# Fitting an antibody Fv to a UPF0175 family protein

This site on a cyanobacterial UPF0175 family protein poses a mixed chemical problem. One helix carries positive and negative side chains close together, while the end of the chain presents a bulky tryptophan amid polar backbone groups. An antibody Fv has to accommodate both.

Target sequence, possibly a single domain: MSVIISDEILQAAQISESELKREIAILLFQQKKLDLRKARELAGLPLIEFQRELAHRGIAIYEDVTSFQTEVENLKAWGDL

Starting Fv: VH: EVQLQQSGAELVRPGALVKLSCKASGFSITKHSIHWVKQRPEQGLELIGWINAKGGIIIYDPKFQDKASITADTSSNTAYLQLSSLTSEDTAVYYCARGKNQYLDYWGQGTTLTVSS VL: DIKMTQSPSSMSASLGESVTITCKASRDIYKDLSWYQQKPWKSPKTLIYYANYLADGVPSRFSGSGSGQDYSLTISSLESDDTATYYCLQTSDLPLTFGSGTKLELK

Structure prediction before any mutation:
């Protein structure tokens, strides 16, 4: 089952599809309805950029410790941290 | 400009040991991982493993754990792939690549290893 | 281990056509997928990262899409220079795994 938002509504709100997905992803993550991996997937952002968006909004990540630890270990292994 | 310069072609006998090098320029190997990829003639790509020199993290694909040894020398900005107990199955081109944000963004030119009796 | 099923294994197409290559993961890889082009006798070149972002210097006729387990690479307006083998790579979980490759030949 999918949710469809028309181009008319997107134009009226002056928001791109990607910006809307990002806002929805952050909302669902903050409400604990998506874990970090699934939220960043919906947002279309890698961990570093998604974390920056959360930090910019003052949203703490520590409540989703398991998903966050997995992503942090991946970044460390790649040399990104 | 980011570059990965690999060592020259090697012709070796079965049972021998070889050490291949990958010298980085334009970035520090303490800031990005270096990955090693194997490609046998007319075959696909296989990841061998990688090294994050900053954290001392070395990851191997289990298929290569007893075959490969990955190291780095940060003073020369060079990563190394050592292959032991060589057989004809090790005849391949070996690439190094820079890891960034969970993808490989720059590739070396490859080193051809031929193992022949 | 995450299995990457890449298809087709080979294909032929004419100049100016569009082609689509797919990679299916055995489980969710959260868009941690990249695409590489390897021309004959050359090292691979990075085309796409995070499923749909173009790498620097890659023409816009290359595009990536997908999420979850299903990903695709589309090459529009094929040029002779596009003769190559294309590989996907998942980087979601260890061990990291490449697709088996798709050999594209221009008629």
């Amino acid at each position: 089952m999918s949710v469809i938002i028309s181009d008319e509504i997107l134009q009226a709100a002056q928001i791109s599809e990607s910006e809307l997905k990002r806002e929805i992803a952050i909302l669902l993550f903050q409400q604990k309805k998506l874990d970090l991996r699934k939220a960043r997937e919906l947002a279309g952002l890698p961990l570093i950029e998604f974390q920056r968006e959360l930090a910019h909004r003052g949203i703490a990540i520590y409540e989703d410790v398991t998903s966050f630890q997995t992503e942090v270990e991946n970044l460390k292994a790649w040399g990104d941290l | 400009e980011v570059q990965l310069q690999q060592s020259g072609a090697e012709l070796v006998r079965p049972g021998a040991l070889v050490k291949l090098s990958c010298k980085a320029s334009g970035f520090s190997i303490t800031k990005h991982s270096i990955h090693w990829v194997k490609q046998r003639p007319e075959q696909g790509l296989e990841l061998i493993g990688w090294i994050n020199a900053k954290g001392g993290i070395i990851i191997y694909d289990p298929k290569f754990q007893d075959k490969a040894s990955i190291t780095a020398d940060t003073s020369s900005n060079t990563a190394y792939l050592q292959l032991s107990s060589l057989t004809s199955e090790d005849t391949a081109v070996y690439y190094c690549a820079r890891g960034k944000n969970q993808y490989l963004d720059y590739w070396g030119q490859g080193t051809t290893l031929t193992v022949s009796s | 281990d995450i299995k990457m099923t890449q298809s087709p294994s080979s294909m032929s197409a004419s100049l100016g056509e569009s082609v689509t290559i797919t990679c299916k993961a055995s489980r969710d890889i959260y868009k941690d997928l990249s695409w590489y082009q390897q021309k004959p006798w050359k090292s691979p070149k990075t085309l796409i990262y995070y499923a749909n972002y173009l790498a620097d210097g890659v023409p816009s006729r290359f595009s990536g899409s997908g999420s979850g387990q299903d990903y695709s690479l589309t090459i529009s307006s094929l040029e002779s220079d596009d003769t190559a083998t294309y590989y996907c790579l998942q980087t979601s979980d260890l061990p990291l795994t490449f697709g088996s490759g798709t050999k594209l030949e221009l008629k």

All structures and outcomes here are computational predictions, and real binding may differ. H: and L: mark the binder's heavy and light chains, numbered sequentially, and unprefixed residues belong to the target. Each candidate is built on and compared with the reference, the best design so far.

## Around Ala77 and Trp78

H:S33R + H:Y103R is predicted to be deleterious. In the reference, H:Ser33 of CDR-H1 lies against Trp78 and hydrogen-bonds to its backbone, while H:Tyr103 of CDR-H3 only grazes it. The candidate cannot be placed reliably on the target. Arginine may be too long for the serine's niche, though either substitution could be responsible.

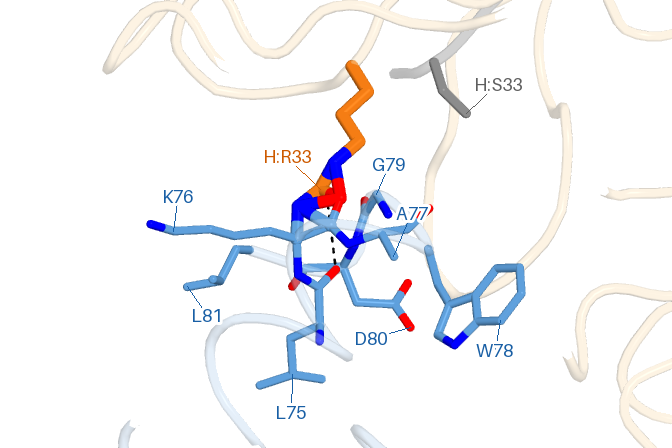
H:S33R beside target Leu75 to Leu81, with the old side chain gray, the new one orange and target residues blue. Throughout, dashed lines are the polar contacts of just the one model drawn; the text goes by what most predictions agree on, which may be fewer bonds.

With H:Q102E, predicted binding is reduced. H:Gln102 in CDR-H3 rests against Trp78, and the glutamate version has no dependable binding geometry. The two side chains are nearly the same shape, so the likely cost is a negative charge next to the indole ring.

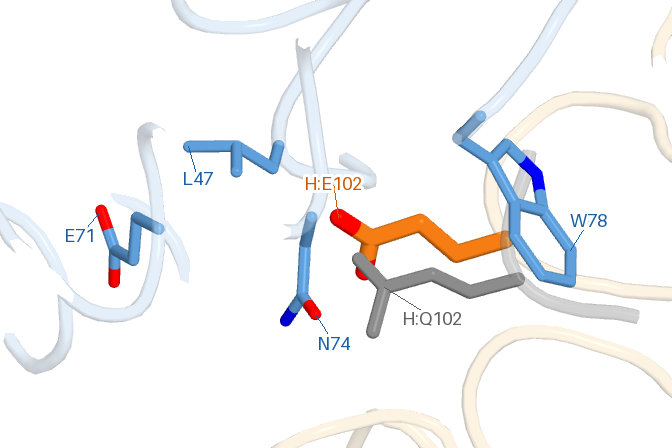
H:Q102E with target Leu47, Glu71, Asn74 and Trp78.

H:W50K + L:D93W is inferior by the score. H:Trp50 of CDR-H2 covers Ala77 and hydrogen-bonds to its backbone, and L:Asp93 of CDR-L3 forms a salt bridge with Arg37. The pair removes both an aromatic surface and a complementary charge, and the resulting complex is too uncertain to apportion the loss.

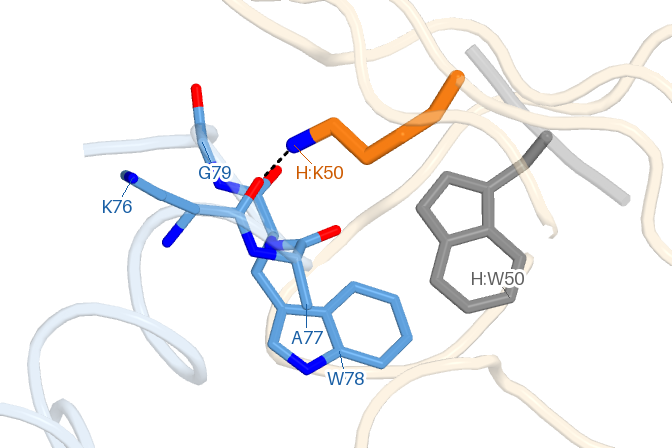
H:W50K with target Lys76, Ala77, Trp78 and Gly79.

H:K100Y + L:T91D is predicted to be harmful. H:Lys100 of CDR-H3 only brushes Trp78 and Asp80, whereas L:Thr91 of CDR-L3 sits directly against Trp78. No trustworthy arrangement emerges. Burying an aspartate beside the indole is a plausible penalty, but the tyrosine may contribute too.

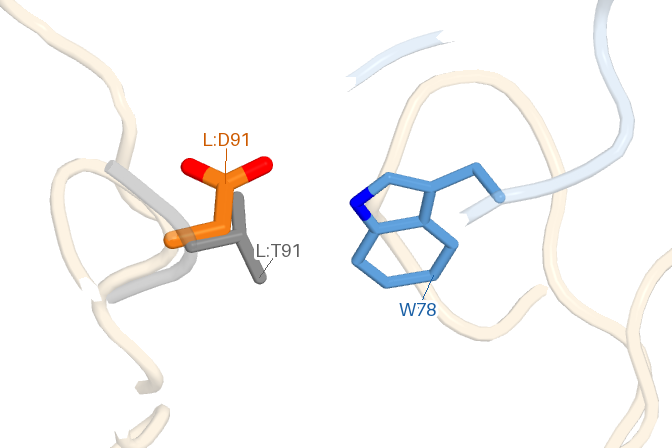
L:T91D laid onto the reference pose beside target Trp78.

## The Arg37 helix and the Trp78 pocket

L:S92W is predicted to be damaging. L:Ser92 in CDR-L3 hydrogen-bonds to Arg37 through both its backbone and its side chain. Tryptophan lacks the hydroxyl and may crowd the arginine, although the candidate's placement is too doubtful to show this.

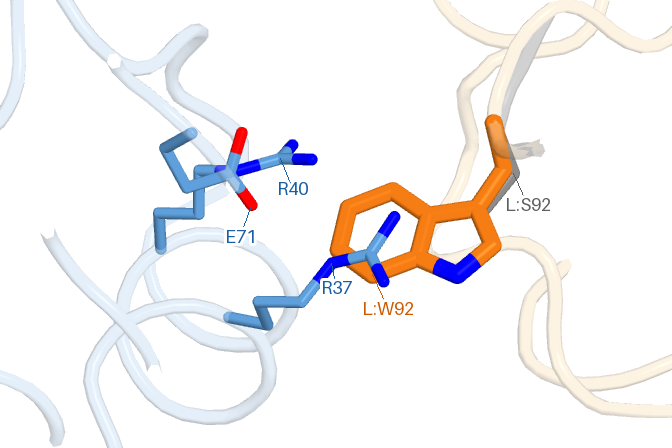
L:S92W laid onto the reference pose near target Arg37, Arg40 and Glu71.

Predicted binding is reduced by H:H35Y. H:His35 of CDR-H1 lines the pocket for Trp78, and with tyrosine the model finds no convincing fit. Both residues are aromatic, so the trouble may lie in the larger ring or the different hydrogen-bonding pattern.

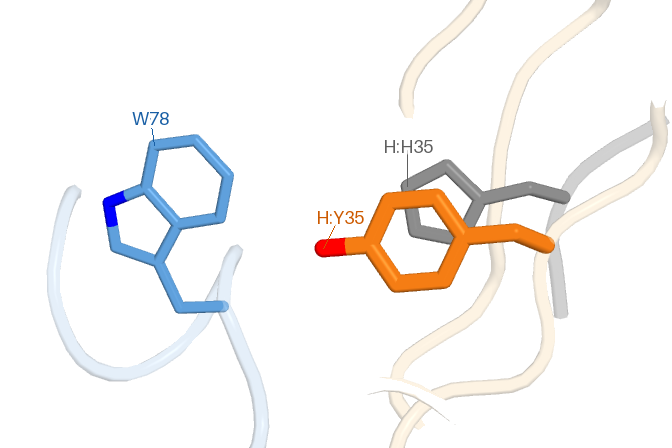
H:H35Y beside target Trp78.

H:Y103L + L:Y30F is inferior by the score. H:Tyr103 is marginal to the interface, but L:Tyr30 of CDR-L1 lies along Arg37 and Lys38, with its backbone bonded to Arg40. Phenylalanine could in principle keep those interactions, yet the complex becomes uncertain. The known contacts do not explain this result.

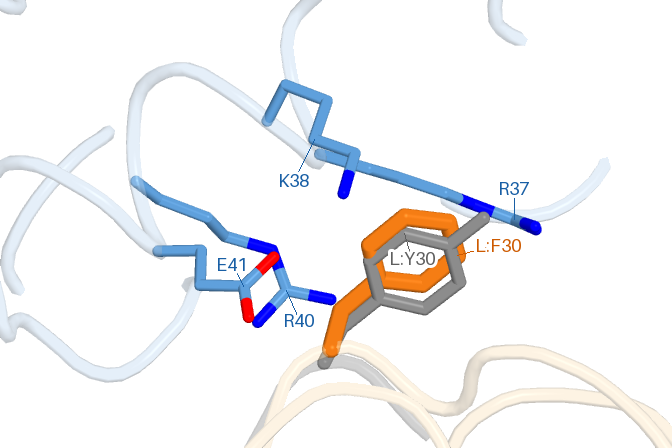
L:Y30F with target Arg37, Lys38, Arg40 and Glu41.

H:H35K + L:D28E is predicted to be deleterious, and the binding mode is again unresolved. Lysine replaces the ring beside Trp78 with a flexible cation, a second hint that the pocket suits histidine. L:Asp28 of CDR-L1 pairs with Lys38 but also lies near Glu41, so a longer acid might meet more repulsion. The two effects cannot be separated, and the starting design remains the reference.

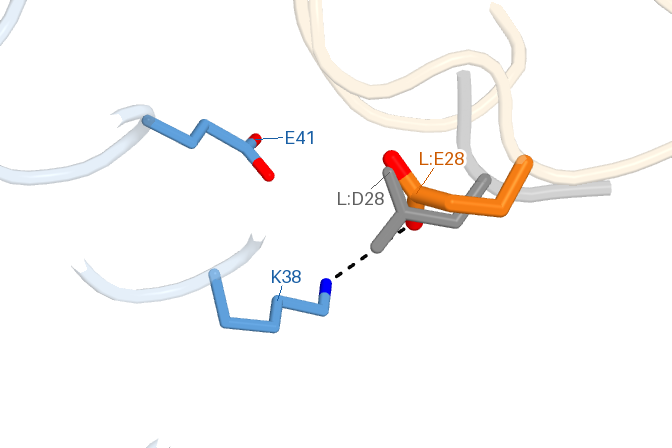
L:D28E with target Lys38 and Glu41.

## The Gly44 to Pro46 loop and the edges of the site

H:Y103S + L:Y53R is predicted to be beneficial. H:Ser103 stays as peripheral to Trp78 as the tyrosine. In CDR-L2, L:Arg53 keeps the tyrosine's hydrogen bond to the Gly44 backbone, leans on Pro46 and reaches Glu49 for a salt bridge. H:Gln102 also gains contact with Leu75 and a backbone hydrogen bond to Asp80. Arginine's reach and charge offer an explanation, though the serine may help by letting CDR-H3 settle. Both substitutions enter the reference.

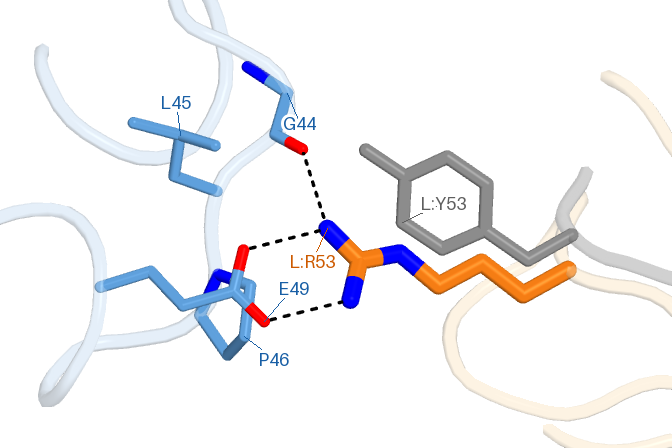
L:Y53R with target Gly44, Leu45, Pro46 and Glu49.

H:G55R + L:K31R is superior by the score. H:Gly55 in CDR-H2 has no persistent partner, whereas H:Arg55 hydrogen-bonds to the Leu81 backbone and runs alongside Lys76, despite their shared positive charge. In CDR-L1, L:Arg31 retains the lysine's contact with Glu41 and extends to Gly44. Either addition could account for the gain, and both are carried forward.

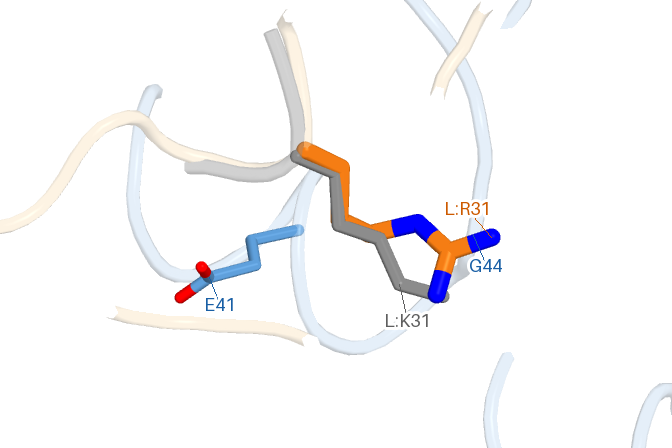
L:K31R with target Glu41 and Gly44.

Predicted binding is improved by L:Y50F. In the current reference, L:Tyr50 of CDR-L2 covers Gly44, Leu45 and Pro46 and hydrogen-bonds to Arg40 and the Leu45 backbone. Phenylalanine gives up those bonds but keeps the ring contacts. The ring therefore seems to be what matters, perhaps because the hydroxyl's bonds do not repay the cost of removing it from water. L:Phe50 joins the reference.

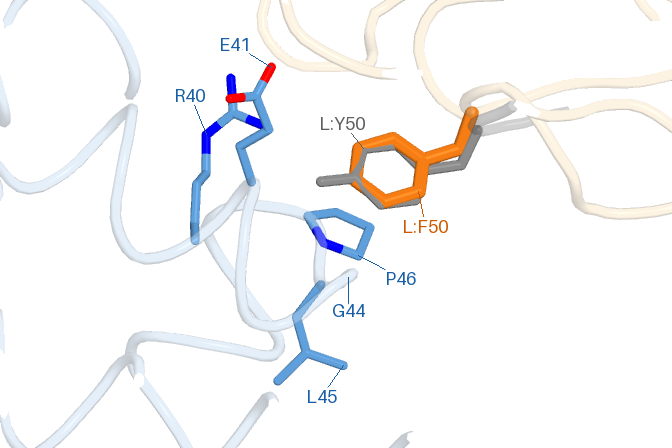
L:Y50F with target Arg40, Glu41, Gly44, Leu45 and Pro46.

## The C-terminal segment

H:Q102A is predicted to be harmful. Alanine preserves the backbone hydrogen bond to Asp80 but loses the glutamine's contacts with Leu75 and Trp78. Together with the glutamate result, this suggests that the position needs a side chain that is both long enough and uncharged.

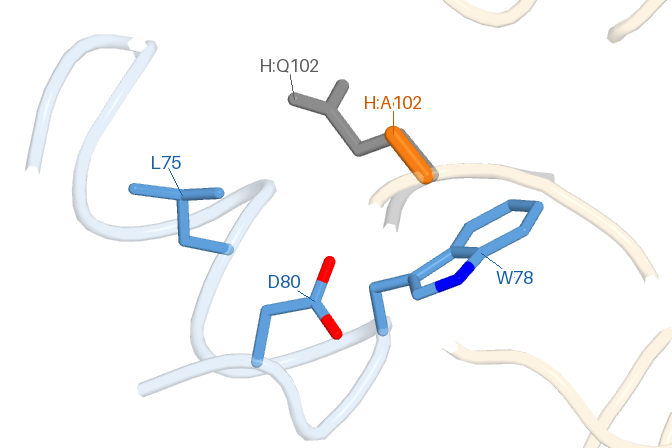
H:Q102A with target Leu75, Trp78 and Asp80.

H:N52W + L:R31Q is far inferior by the score. In CDR-H2, tryptophan trades the asparagine's hydrogen bond to the Lys76 backbone for surface contact with Lys76, Ala77 and Leu81. Hydrogen bonds from H:Ser33, H:Trp50 and H:Arg55 to the target backbone also disappear. L:Gln31 still touches Glu41 but no longer Gly44. The bulky ring probably displaces the target's tail, though the glutamine may share the cost.

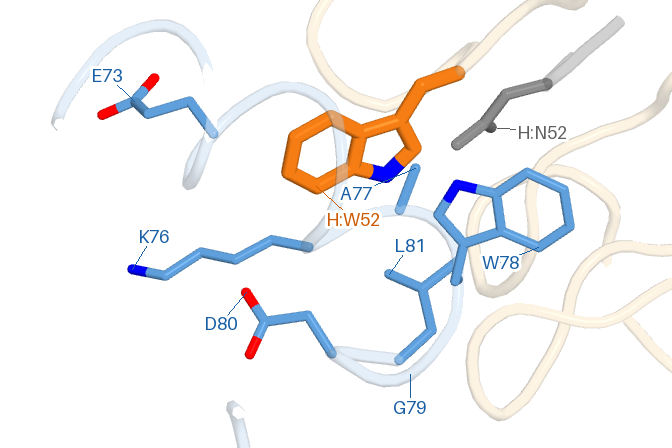
H:N52W with target Glu73 and Lys76 to Leu81.

## From Arg37 to Pro46

H:G99E + L:F50I is predicted to be strongly damaging and yields no credible complex. H:Gly99 in CDR-H3 is at the fringe of Trp78, where glutamate adds bulk and charge. Isoleucine replaces the flat ring over Gly44, Leu45 and Pro46 with a branched side chain. Either could spoil the fit.

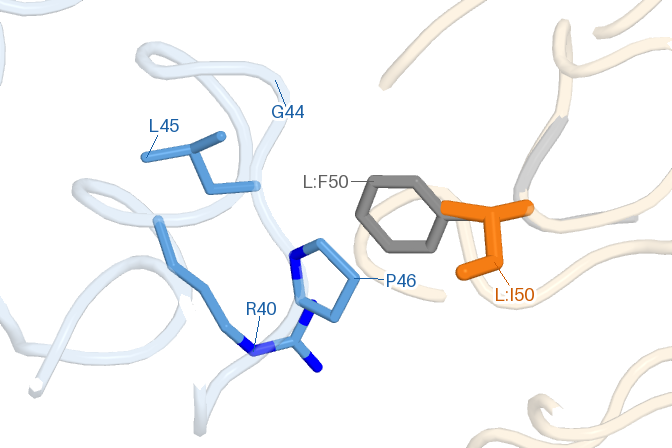
L:F50I laid onto the reference pose near target Arg40, Gly44, Leu45 and Pro46.

With H:K31P + L:Y30N, predicted binding is greatly reduced. H:Lys31 has only slight contact with Gly79, but proline could reshape CDR-H1. Asparagine offers much less surface to Arg37 and Lys38 than L:Tyr30 does. The orientation on the target is unclear, so both explanations are tentative.

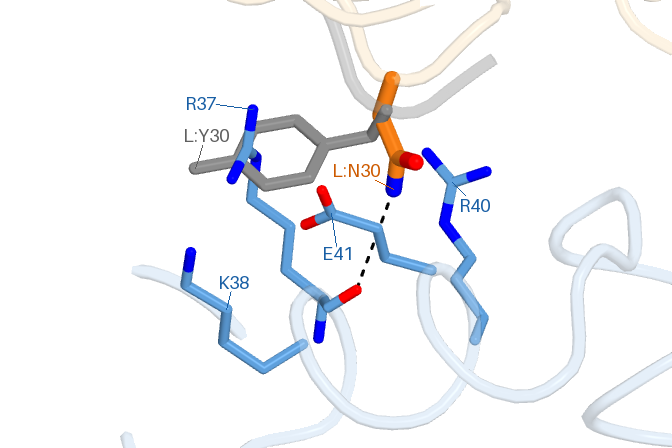
L:Y30N with target Arg37, Lys38, Arg40 and Glu41.

H:K100R + L:D32Q is predicted to be strongly deleterious. H:Arg100 remains on the margin of Trp78 and Asp80, like the lysine. In CDR-L1, the salt bridges from L:Asp32 to Arg37 and Arg40 become neutral hydrogen bonds. Lost charge pairing is the likelier cause, although it is not tested alone.

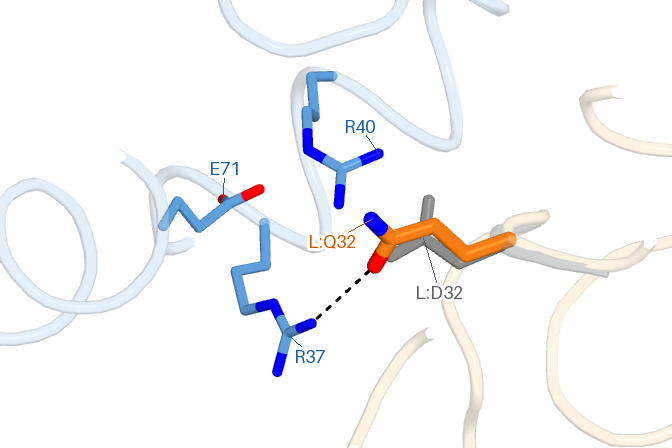
L:D32Q with target Arg37, Arg40 and Glu71.

## The whole interface

The best design carries H:G55R + H:Y103S + L:K31R + L:Y50F + L:Y53R. It is far superior to the starting Fv by the score, and its predicted interface is of moderate confidence.

Final Fv: VH: EVQLQQSGAELVRPGALVKLSCKASGFSITKHSIHWVKQRPEQGLELIGWINAKRGIIIYDPKFQDKASITADTSSNTAYLQLSSLTSEDTAVYYCARGKNQSLDYWGQGTTLTVSS VL: DIKMTQSPSSMSASLGESVTITCKASRDIYRDLSWYQQKPWKSPKTLIYFANRLADGVPSRFSGSGSGQDYSLTISSLESDDTATYYCLQTSDLPLTFGSGTKLELK

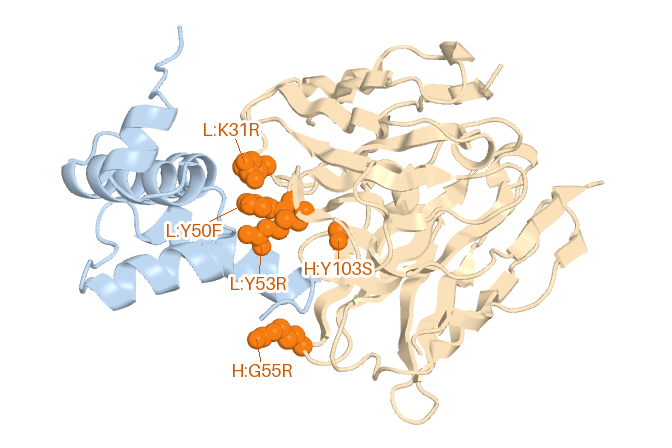
The final complex, with the target pale blue, the binder pale orange and side chains that differ from the start as orange spheres.

Around Trp78, the predictions favor a close-fitting, uncharged pocket made of H:Ser33, H:His35, H:Gln102, H:Leu104, L:Thr91 and L:Leu96. The neighboring target backbone calls for hydrogen-bond partners, supplied by H:Ser33, H:Trp50 and H:Asn52.

At the basic helix, they favor aspartates at L:28, L:32 and L:93 opposite Lys38, Arg40 and Arg37, with tyrosine at L:30 and a small polar serine at L:92. The Gly44 to Pro46 loop suits a nonpolar aromatic ring at L:50. At the edges, long arginines at L:53, L:31 and H:55 reach Glu49, Gly44 and Leu81, though their support comes from paired substitutions.

The predictions argue against adding charge or bulk around Trp78, shortening H:Gln102, crowding L:92 or H:52, and neutralizing the acids that face the target's arginines. The evidence is most direct at H:35, H:102, L:50 and L:92, where substitutions are tested singly.